# A nanobody against mannose-6-phosphate isomerase

## The binding surface

We began with a 125-residue nanobody, its CDR2 and CDR3 laid across a patch of strands and loops on mannose-6-phosphate isomerase from Pseudomonadota. Every structure and every shift in binding here was computed, not measured.

The target sequence: MIQPSQPDNPRTQRPWGWYETVSEAPGFKIKRIGVHPGQQISLQKHRHRAEHWVVVQGVAHVTLDEQVFDLTVGQACDIALGQVHRLANQTPDAVEIVEVQFGDELREDDIIRLSDDYGRL

The starting nanobody: QVQLVESGGGSVQAGGSLRLSCAASGNISRINIMGWFRQGPGKEREGVASIIRRNGKAYYTDSVKGRFTISQDNAKNTIYLQMNSLKPEDTAMYFCAGFPLYPGEDDYKGPPNYWGRGTQVTVSS

A model of the two together, with the target as the first chain:
Amino acid sequence: MIQPSQPDNPRTQRPWGWYETVSEAPGFKIKRIGVHPGQQISLQKHRHRAEHWVVVQGVAHVTLDEQVFDLTVGQACDIALGQVHRLANQTPDAVEIVEVQFGDELREDDIIRLSDDYGRL
Amino acid sequence: QVQLVESGGGSVQAGGSLRLSCAASGNISRINIMGWFRQGPGKEREGVASIIRRNGKAYYTDSVKGRFTISQDNAKNTIYLQMNSLKPEDTAMYFCAGFPLYPGEDDYKGPPNYWGRGTQVTVSS
């Protein structure tokens, strides 16, 4: 029996892509983050959380403080408390990561976006 | 703002070649990445190739690797797609795209992504 699809979209849509909370419990949160071709998330940092990123689709272009590098499927990086970071997609294909957040206070508004474009002003 | 104009489309037999061009005009200093996308009959639009303007690094979707080459001439503000060994599956409207530096902000108020109107490529068997 095929049931009709329900409008049940845990994803939050953004111009650059989407994100989805997969699971959360005290001390951690797991999200999926998709980035459309040519798009990127704002350069940012967090006061109360660390993050671990694993690439599950495509080639992620990652900024981590002054370092810039590509990660492919299965590769990962750690983002420490207060570390400046950005996820970008320079490819013609979709990019997706799984993000695990660690901390005692995991709020979606715990984000400091750097006001200068791709700078640290 | 920015305008993207594609050219070079047409009809060709399988195994043939075509070269697409995309000329960019306007305030292109904000464009970081340019690329080619295509939409075939009854299909969703898909990426083909992208190129980073500052360093020329190129990426390709798997189905075109080894057959297609993206390149750029920054003096002419133009990118190209050399398409060799064309197959009927490559039949599509091909679009040029330009991606500005600011697309990652949630409340983004800068320029949108830029798209050309497309050029048709038809590959007959």
């Amino acid at each position: 029996m095929i049931q009709p699809s329900q409008p049940d979209n845990p994803r939050t849509q953004r111009p650059w892509g989407w994100y989805e909370t997969v699971s959360e419990a005290p001390g951690f949160k797991i999200k999926r983050i998709g980035v459309h071709p040519g798009q990127q998330i704002s350069l940012q940092k967090h006061r109360h959380r660390a993050e671990h990123w694993v690439v599950v689709q495509g080639v992620a272009h990652v900024t981590l403080d002054e370092q810039v590098f590509d990660l492919t499927v299965g590769q990962a990086c750690d983002i420490a408390l207060g570390q400046v970071h950005r996820l970008a997609n320079q490819t013609p294909d979709a990019v997706e990561i799984v993000e695990v957040q660690f901390g005692d206070e995991l709020r979606e508004d715990d984000i400091i976006r750097l006001s200068d474009d791709y700078g640290r002003l | 703002q920015v305008q993207l104009v594609e050219s070079g489309g047409g009809s060709v037999q399988a195994g043939g070649s075509l070269r697409l061009s995309c000329a960019a005009s306007g305030n292109i200093s904000r464009i970081n990445i340019m690329g080619w996308f295509r939409q075939g009959p009854g299909k969703e639009r898909e990426g083909v190739a992208s190129i980073i303007r500052r360093n020329g690094k190129a990426y390709y979707t798997d189905s075109v690797k080894g057959r297609f080459t993206i390149s750029q001439d920054n003096a002419k503000n133009t990118i190209y797609l050399q398409m060799n060994s064309l197959k009927p599956e490559d039949t599509a409207m091909y679009f040029c795209a330009g991606f500005p530096l600011y697309p990652g902000e949630d409340d983004y108020k800068g320029p949108p992504n830029y798209w050309g109107r497309g050029t048709q490529v038809t590959v007959s068997s």

Numbering runs sequentially along each chain, with no antibody scheme. On one side, binder I33, S50, I52 and Y59 gathered around target Q90, while binder K57 and Y59 reached target D70. From the framework, F37 rested on target P37 and T61 hydrogen-bonded to target D93. CDR3 stretched from target P37, G38 and Q39 to target R14, D117 and Y118.

I will call the best design at any moment the incumbent; each mutant was made from it and judged against it.

## CDR2 and the first half of CDR3

The first mutant was Y59→G/L101→Y/G104→A, and its predicted affinity fell far below the incumbent's. Binder Y59 had hydrogen-bonded to target D70 and Q90 and lain against Q90 and T91. Binder L101 had leaned on target Y118, and G104 had only grazed the surface. The mutant had no reliable pose. Losing the tyrosine was a plausible cause, though the changes could not be separated.

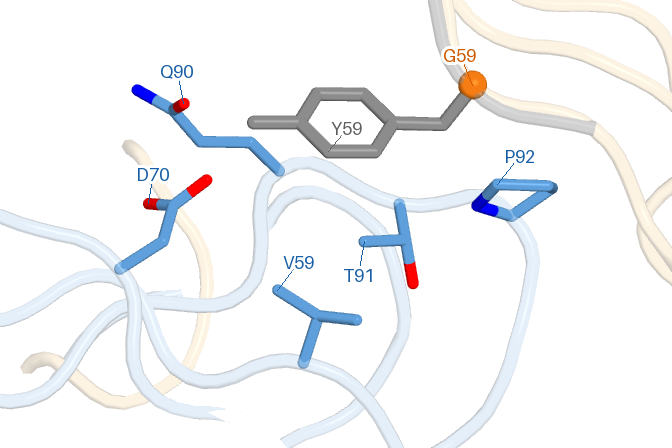
Y59→G laid onto the earlier pose near target D70, Q90 and T91, with the old side chain gray, the new one orange and target residues blue. In every panel, a dashed line is a polar contact in that particular model; some don't hold up in repeat predictions, and the text doesn't count them.

Bearing F99→T alone, the nanobody was predicted to bind much less strongly. The phenylalanine had covered target P37 and G38, and with threonine no dependable complex emerged. Proline and glycine offer a ring a good surface to lie on, which a short, branched side chain probably could not reach.

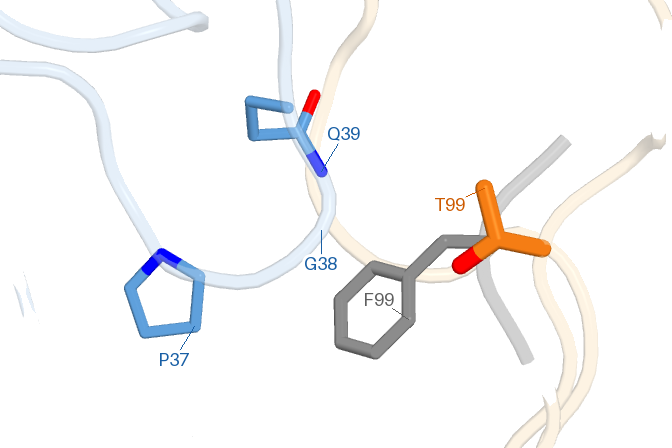
F99→T beside target P37, G38 and Q39.

Next came I52→Y/L101→P/G104→K, and the prediction was sharply reduced binding. Binder I52 had sat against target Q90, and binder L101 against target Y118, while binder G104 skimmed target W16, Q40 and S42. The mutant could not be placed with confidence, so crowding by the larger residues and a backbone constrained by proline remained guesses.

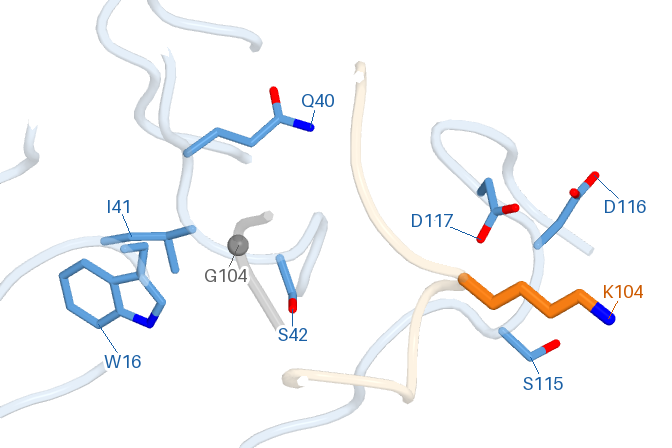
G104→K overlaid on the earlier pose, among target W16, Q40, S42 and D116.

For P103→D/K109→Q, predicted affinity improved, and this mutant became the incumbent. The proline had rested on target Q39, whereas the aspartate lightly brushed target S42, L43 and D116. Binder position 109 made no lasting contact before or after. These contacts hardly explained the gain, although removing proline may have let the loop settle differently.

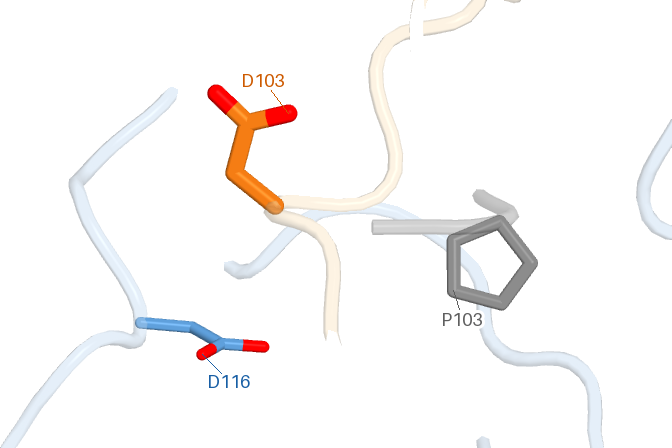
P103→D near target D116, with the old binder laid onto the new pose.

With Y59→Q/G104→L, the nanobody was expected to bind far more weakly. Binder Y59 had engaged target D70, Q90 and T91, and binder G104 had just reached target S42; afterward there was no trustworthy pose. Glutamine can form hydrogen bonds but lacks tyrosine's flat ring, which may have mattered, as may the leucine.

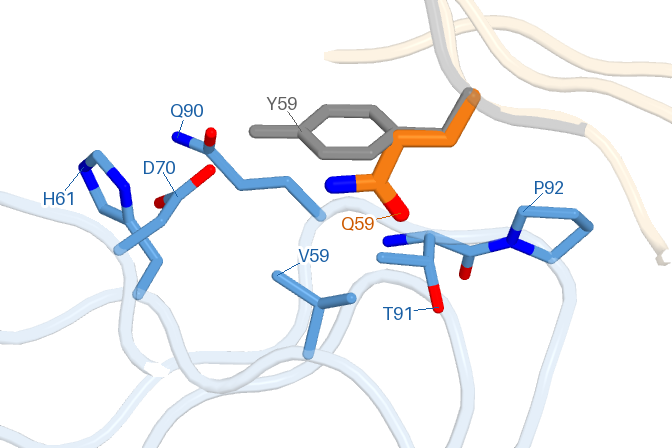
Y59→Q superimposed on the earlier pose, near target H61, D70, Q90 and T91.

## CDR3 along target Q39 and Q40

We then looked at Y102→G, where the computed result was a large loss of binding. In this incumbent, binder Y102 hydrogen-bonded to target Q40 through its backbone. Glycine keeps those atoms, yet no convincing pose was found. Perhaps, in this version of the loop, it added too much flexibility.

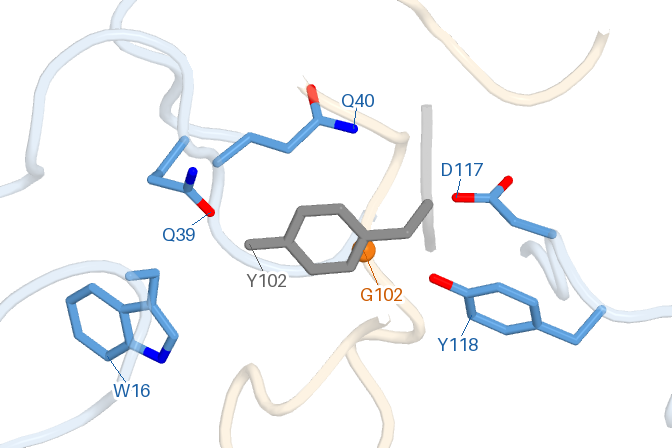
Y102→G with target W16, Q39, Q40, D117 and Y118.

After N113→R, modelled affinity was greatly diminished. The asparagine had hydrogen-bonded to target Q39; the arginine lost that bond and made only glancing contact with target H36. As a lone change, it suggested that a short amide suited the target's glutamine better than a long, charged chain.

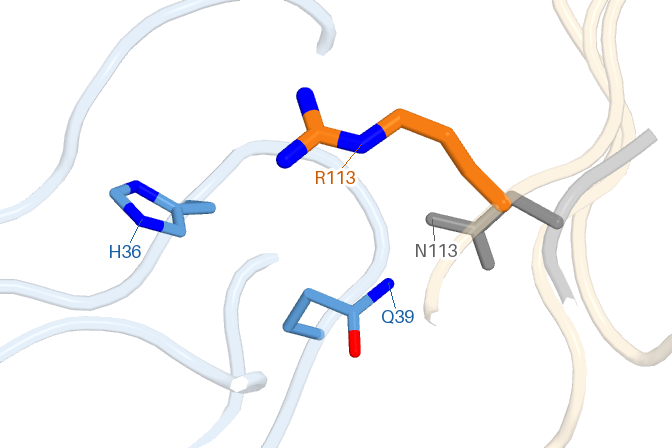
N113→R beside target H36 and Q39.

Carrying Y59→S/Y108→F/N113→Y, the binder was predicted to hold on much less tightly. The changes removed the tyrosine that met target D70 and Q90 and the asparagine that met target Q39, whereas binder Y108 had scarcely touched target P15. No reliable pose remained, and I would suspect the two lost hydrogen-bonding side chains first.

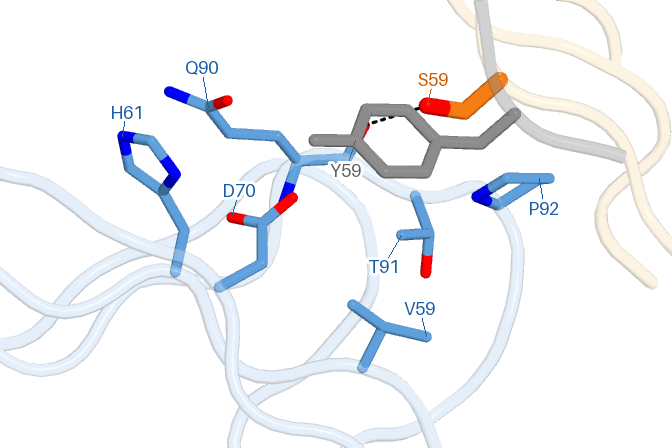
Y59→S facing target D70, Q90, T91 and P92.

That brought us to Y102→G/G104→Y/G110→A, and the prediction was enhanced binding, making it the incumbent. Binder Y104 lay against target Q40 and S42, where glycine had only grazed S42. Binder A110 met target P15, where glycine had made no steady contact. Binder position 102 lost its backbone bond to target Q40. Elsewhere, binder Y108 gained packing and a hydrogen bond with target R14, and binder I33 left target G38.

Notice that Y102→G, so costly alone, was carried forward here. The new packing at 104 and 110 probably compensated, though neither change could be credited separately. Position 104 evidently had room for a large side chain in this setting.

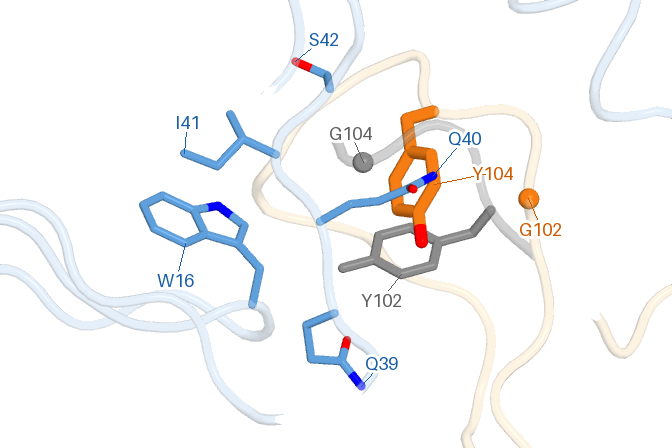
Y102→G and G104→Y alongside target W16, Q39, Q40 and S42.

## CDR2 and the target's arginines

For R54→S/N113→D, predicted affinity dropped far below the incumbent's. Binder R54 had merely brushed target Y118 and L121, while binder N113 held its bond to target Q39. The mutant gave no dependable pose. Aspartate matches asparagine in size but is charged and lacks its hydrogen-bond donor. That fitted a preference for the amide at 113, without clearing R54→S.

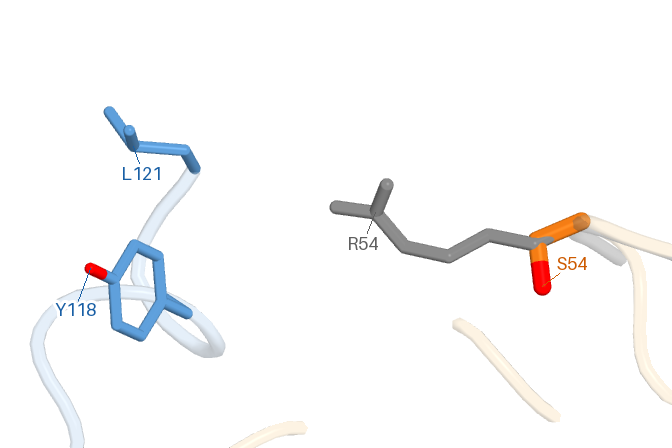
R54→S laid onto the earlier pose by target Y118 and L121.

Bearing S50→E/D107→R, the nanobody was computed to bind much more weakly. Binder S50 had hydrogen-bonded to the backbone of target Q90 and nestled against T91, and binder D107 had formed a salt bridge with target R113. No pose could be trusted afterward. Glutamate may have been too long for the serine's place, and arginine at 107 would presumably have faced a like charge.

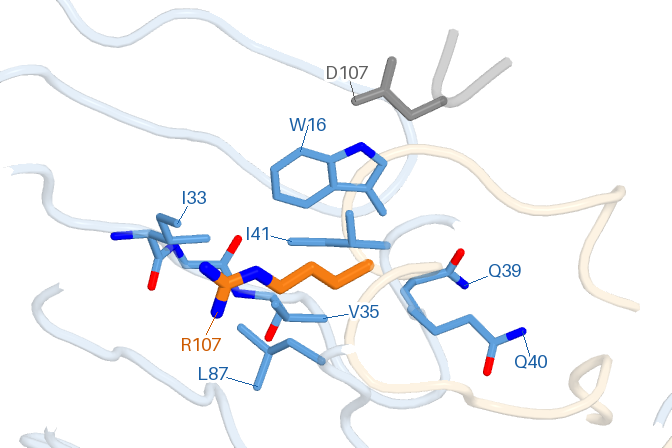
D107→R overlaid on the earlier pose, with target W16, Q39, Q40 and I41.

When we came to Y108→T, the prediction was stronger binding, and it took over as incumbent. Threonine kept the packing on target R14 but gave up tyrosine's hydrogen bond. Meanwhile, binder L101 settled against target Q39 and Q40, binder D103 gained a bond to the backbone of target D116, and binder F99 slipped off target P37. The smaller residue seemed to let the rest of the loop seat better.

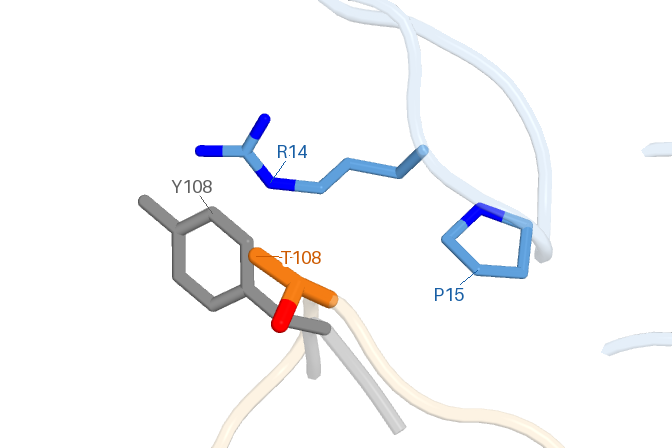
Y108→T next to target R14 and P15.

With Y59→H/D107→Q, expected affinity declined steeply. Histidine still lay against target Q90 and T91 and bonded to the Q90 backbone, but lost tyrosine's hold on target D70. Glutamine gave up the aspartate's salt bridges to target R14 and R113, only skimming target P15, W16 and S42. Binder L101 moved from target Q39 and Q40 to R120, and binder D103 lost its bond to target Q40, although binder F99 regained target P37. The missing polar contacts likely outweighed the packing that remained.

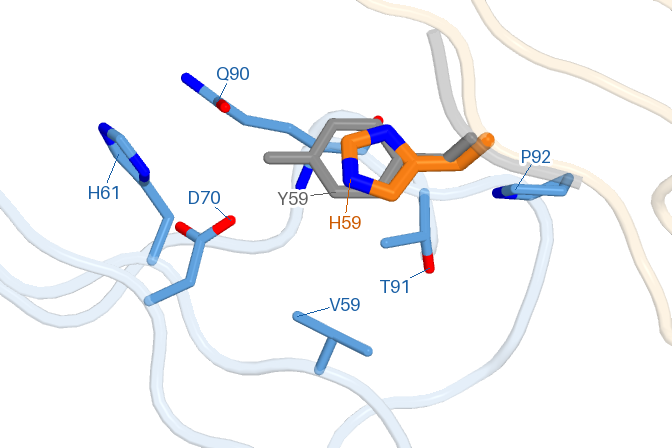
Y59→H among target H61, D70, Q90 and T91.

## Around target Q90 and S42

Carrying I52→W/K57→N/D103→Y, the binder was predicted to bind far less strongly. Binder I52 had touched target Q90, and binder K57 had paired with target D70. By now binder D103 was well connected, hydrogen-bonding to target Q40 and the backbones of L43 and D116, resting on S42 and forming a salt bridge with R86. The mutant had no credible pose, plausibly because it removed charge pairs while adding bulky rings.

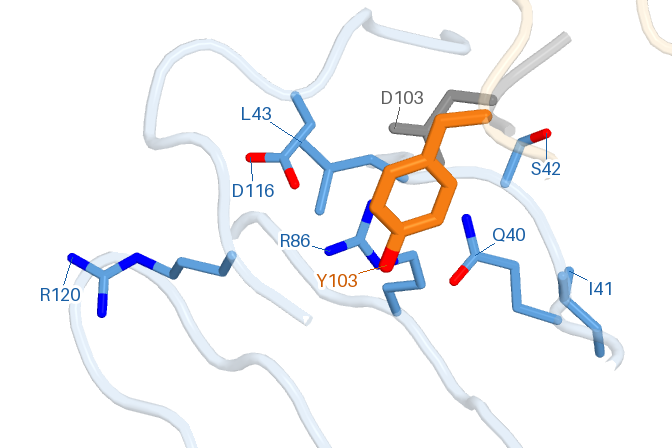
D103→Y superimposed on the earlier pose, amid target Q40, S42, L43, R86 and D116.

We turned to N32→F/S50→R/R54→F, and the computed verdict was greatly reduced binding. Binder N32 had made no steady contact, but binder S50 and R54 had bonded to the target backbone at Q90 and L121, respectively. No reliable placement was found. Arginine may have overfilled position 50, and a phenylalanine side chain at 54 could offer no such bond.

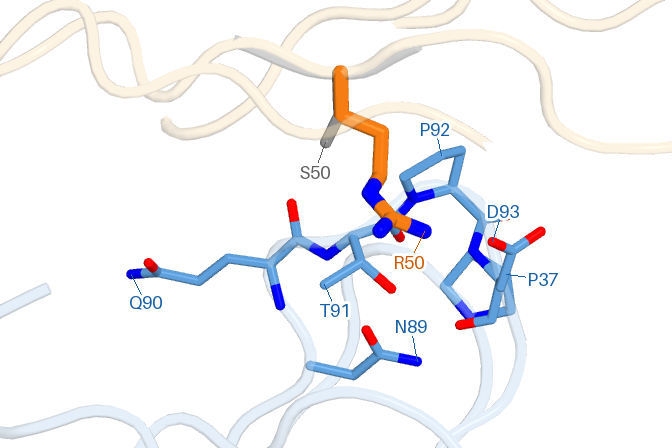
S50→R laid onto the earlier pose near target P37, Q90, T91 and D93.

For S50→E/Y104→P, predicted affinity was much lower than the incumbent's. Binder S50 had bonded to the backbone of target Q90, and the backbone of binder Y104 to target S42; the mutant's pose was unresolved. Proline lacks an amide hydrogen and restricts the chain, so it could have disturbed the latter bond, just as glutamate could have crowded the former.

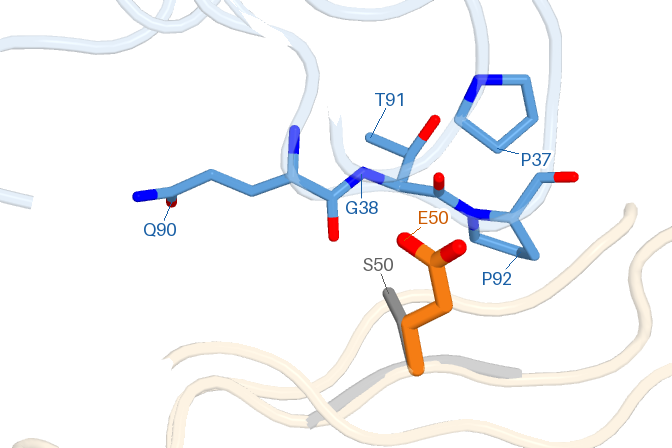
S50→E overlaid on the earlier pose by target P37, G38, Q90 and T91.

## The whole interface

The best design overall carried Y102→G/P103→D/G104→Y/Y108→T/K109→Q/G110→A, all in CDR3. It was predicted to bind far better than the start, with a confidently modelled interface.

Its sequence: QVQLVESGGGSVQAGGSLRLSCAASGNISRINIMGWFRQGPGKEREGVASIIRRNGKAYYTDSVKGRFTISQDNAKNTIYLQMNSLKPEDTAMYFCAGFPLGDYEDDTQAPPNYWGRGTQVTVSS

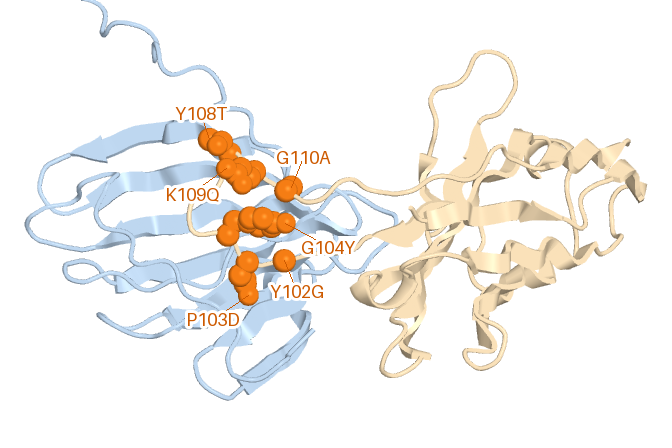
The final complex, with the target pale blue, the binder pale orange and side chains that differ from the start as orange spheres.

So what did this target want? Around target Q90 and D70, the predictions favored keeping the binder's small hydroxyl at 50, aliphatic side chain at 52, positive charge at 57 and tyrosine at 59, though these were only ever changed in combination. Single changes supported an aromatic ring at binder 99, over target G38, and a short amide at binder 113, for target Q39.

Within CDR3, the favored design put aspartates at 103 and 107, the first facing target R86 and the second target R14 and R113. Binder L101 packed against target Q39 and Q40, and the compact binder T108 and A110 against target R14 and P15. The binder's backbone at 102, 104 and 105 bonded to target Q40, S42 and R113, respectively.

The predictions went against mutants with long, charged residues at binder 50, replacements for Y59 or N113, loss of either aspartate, or proline at 101 or 104. They accepted glycine at 102 only alongside added packing elsewhere in the loop.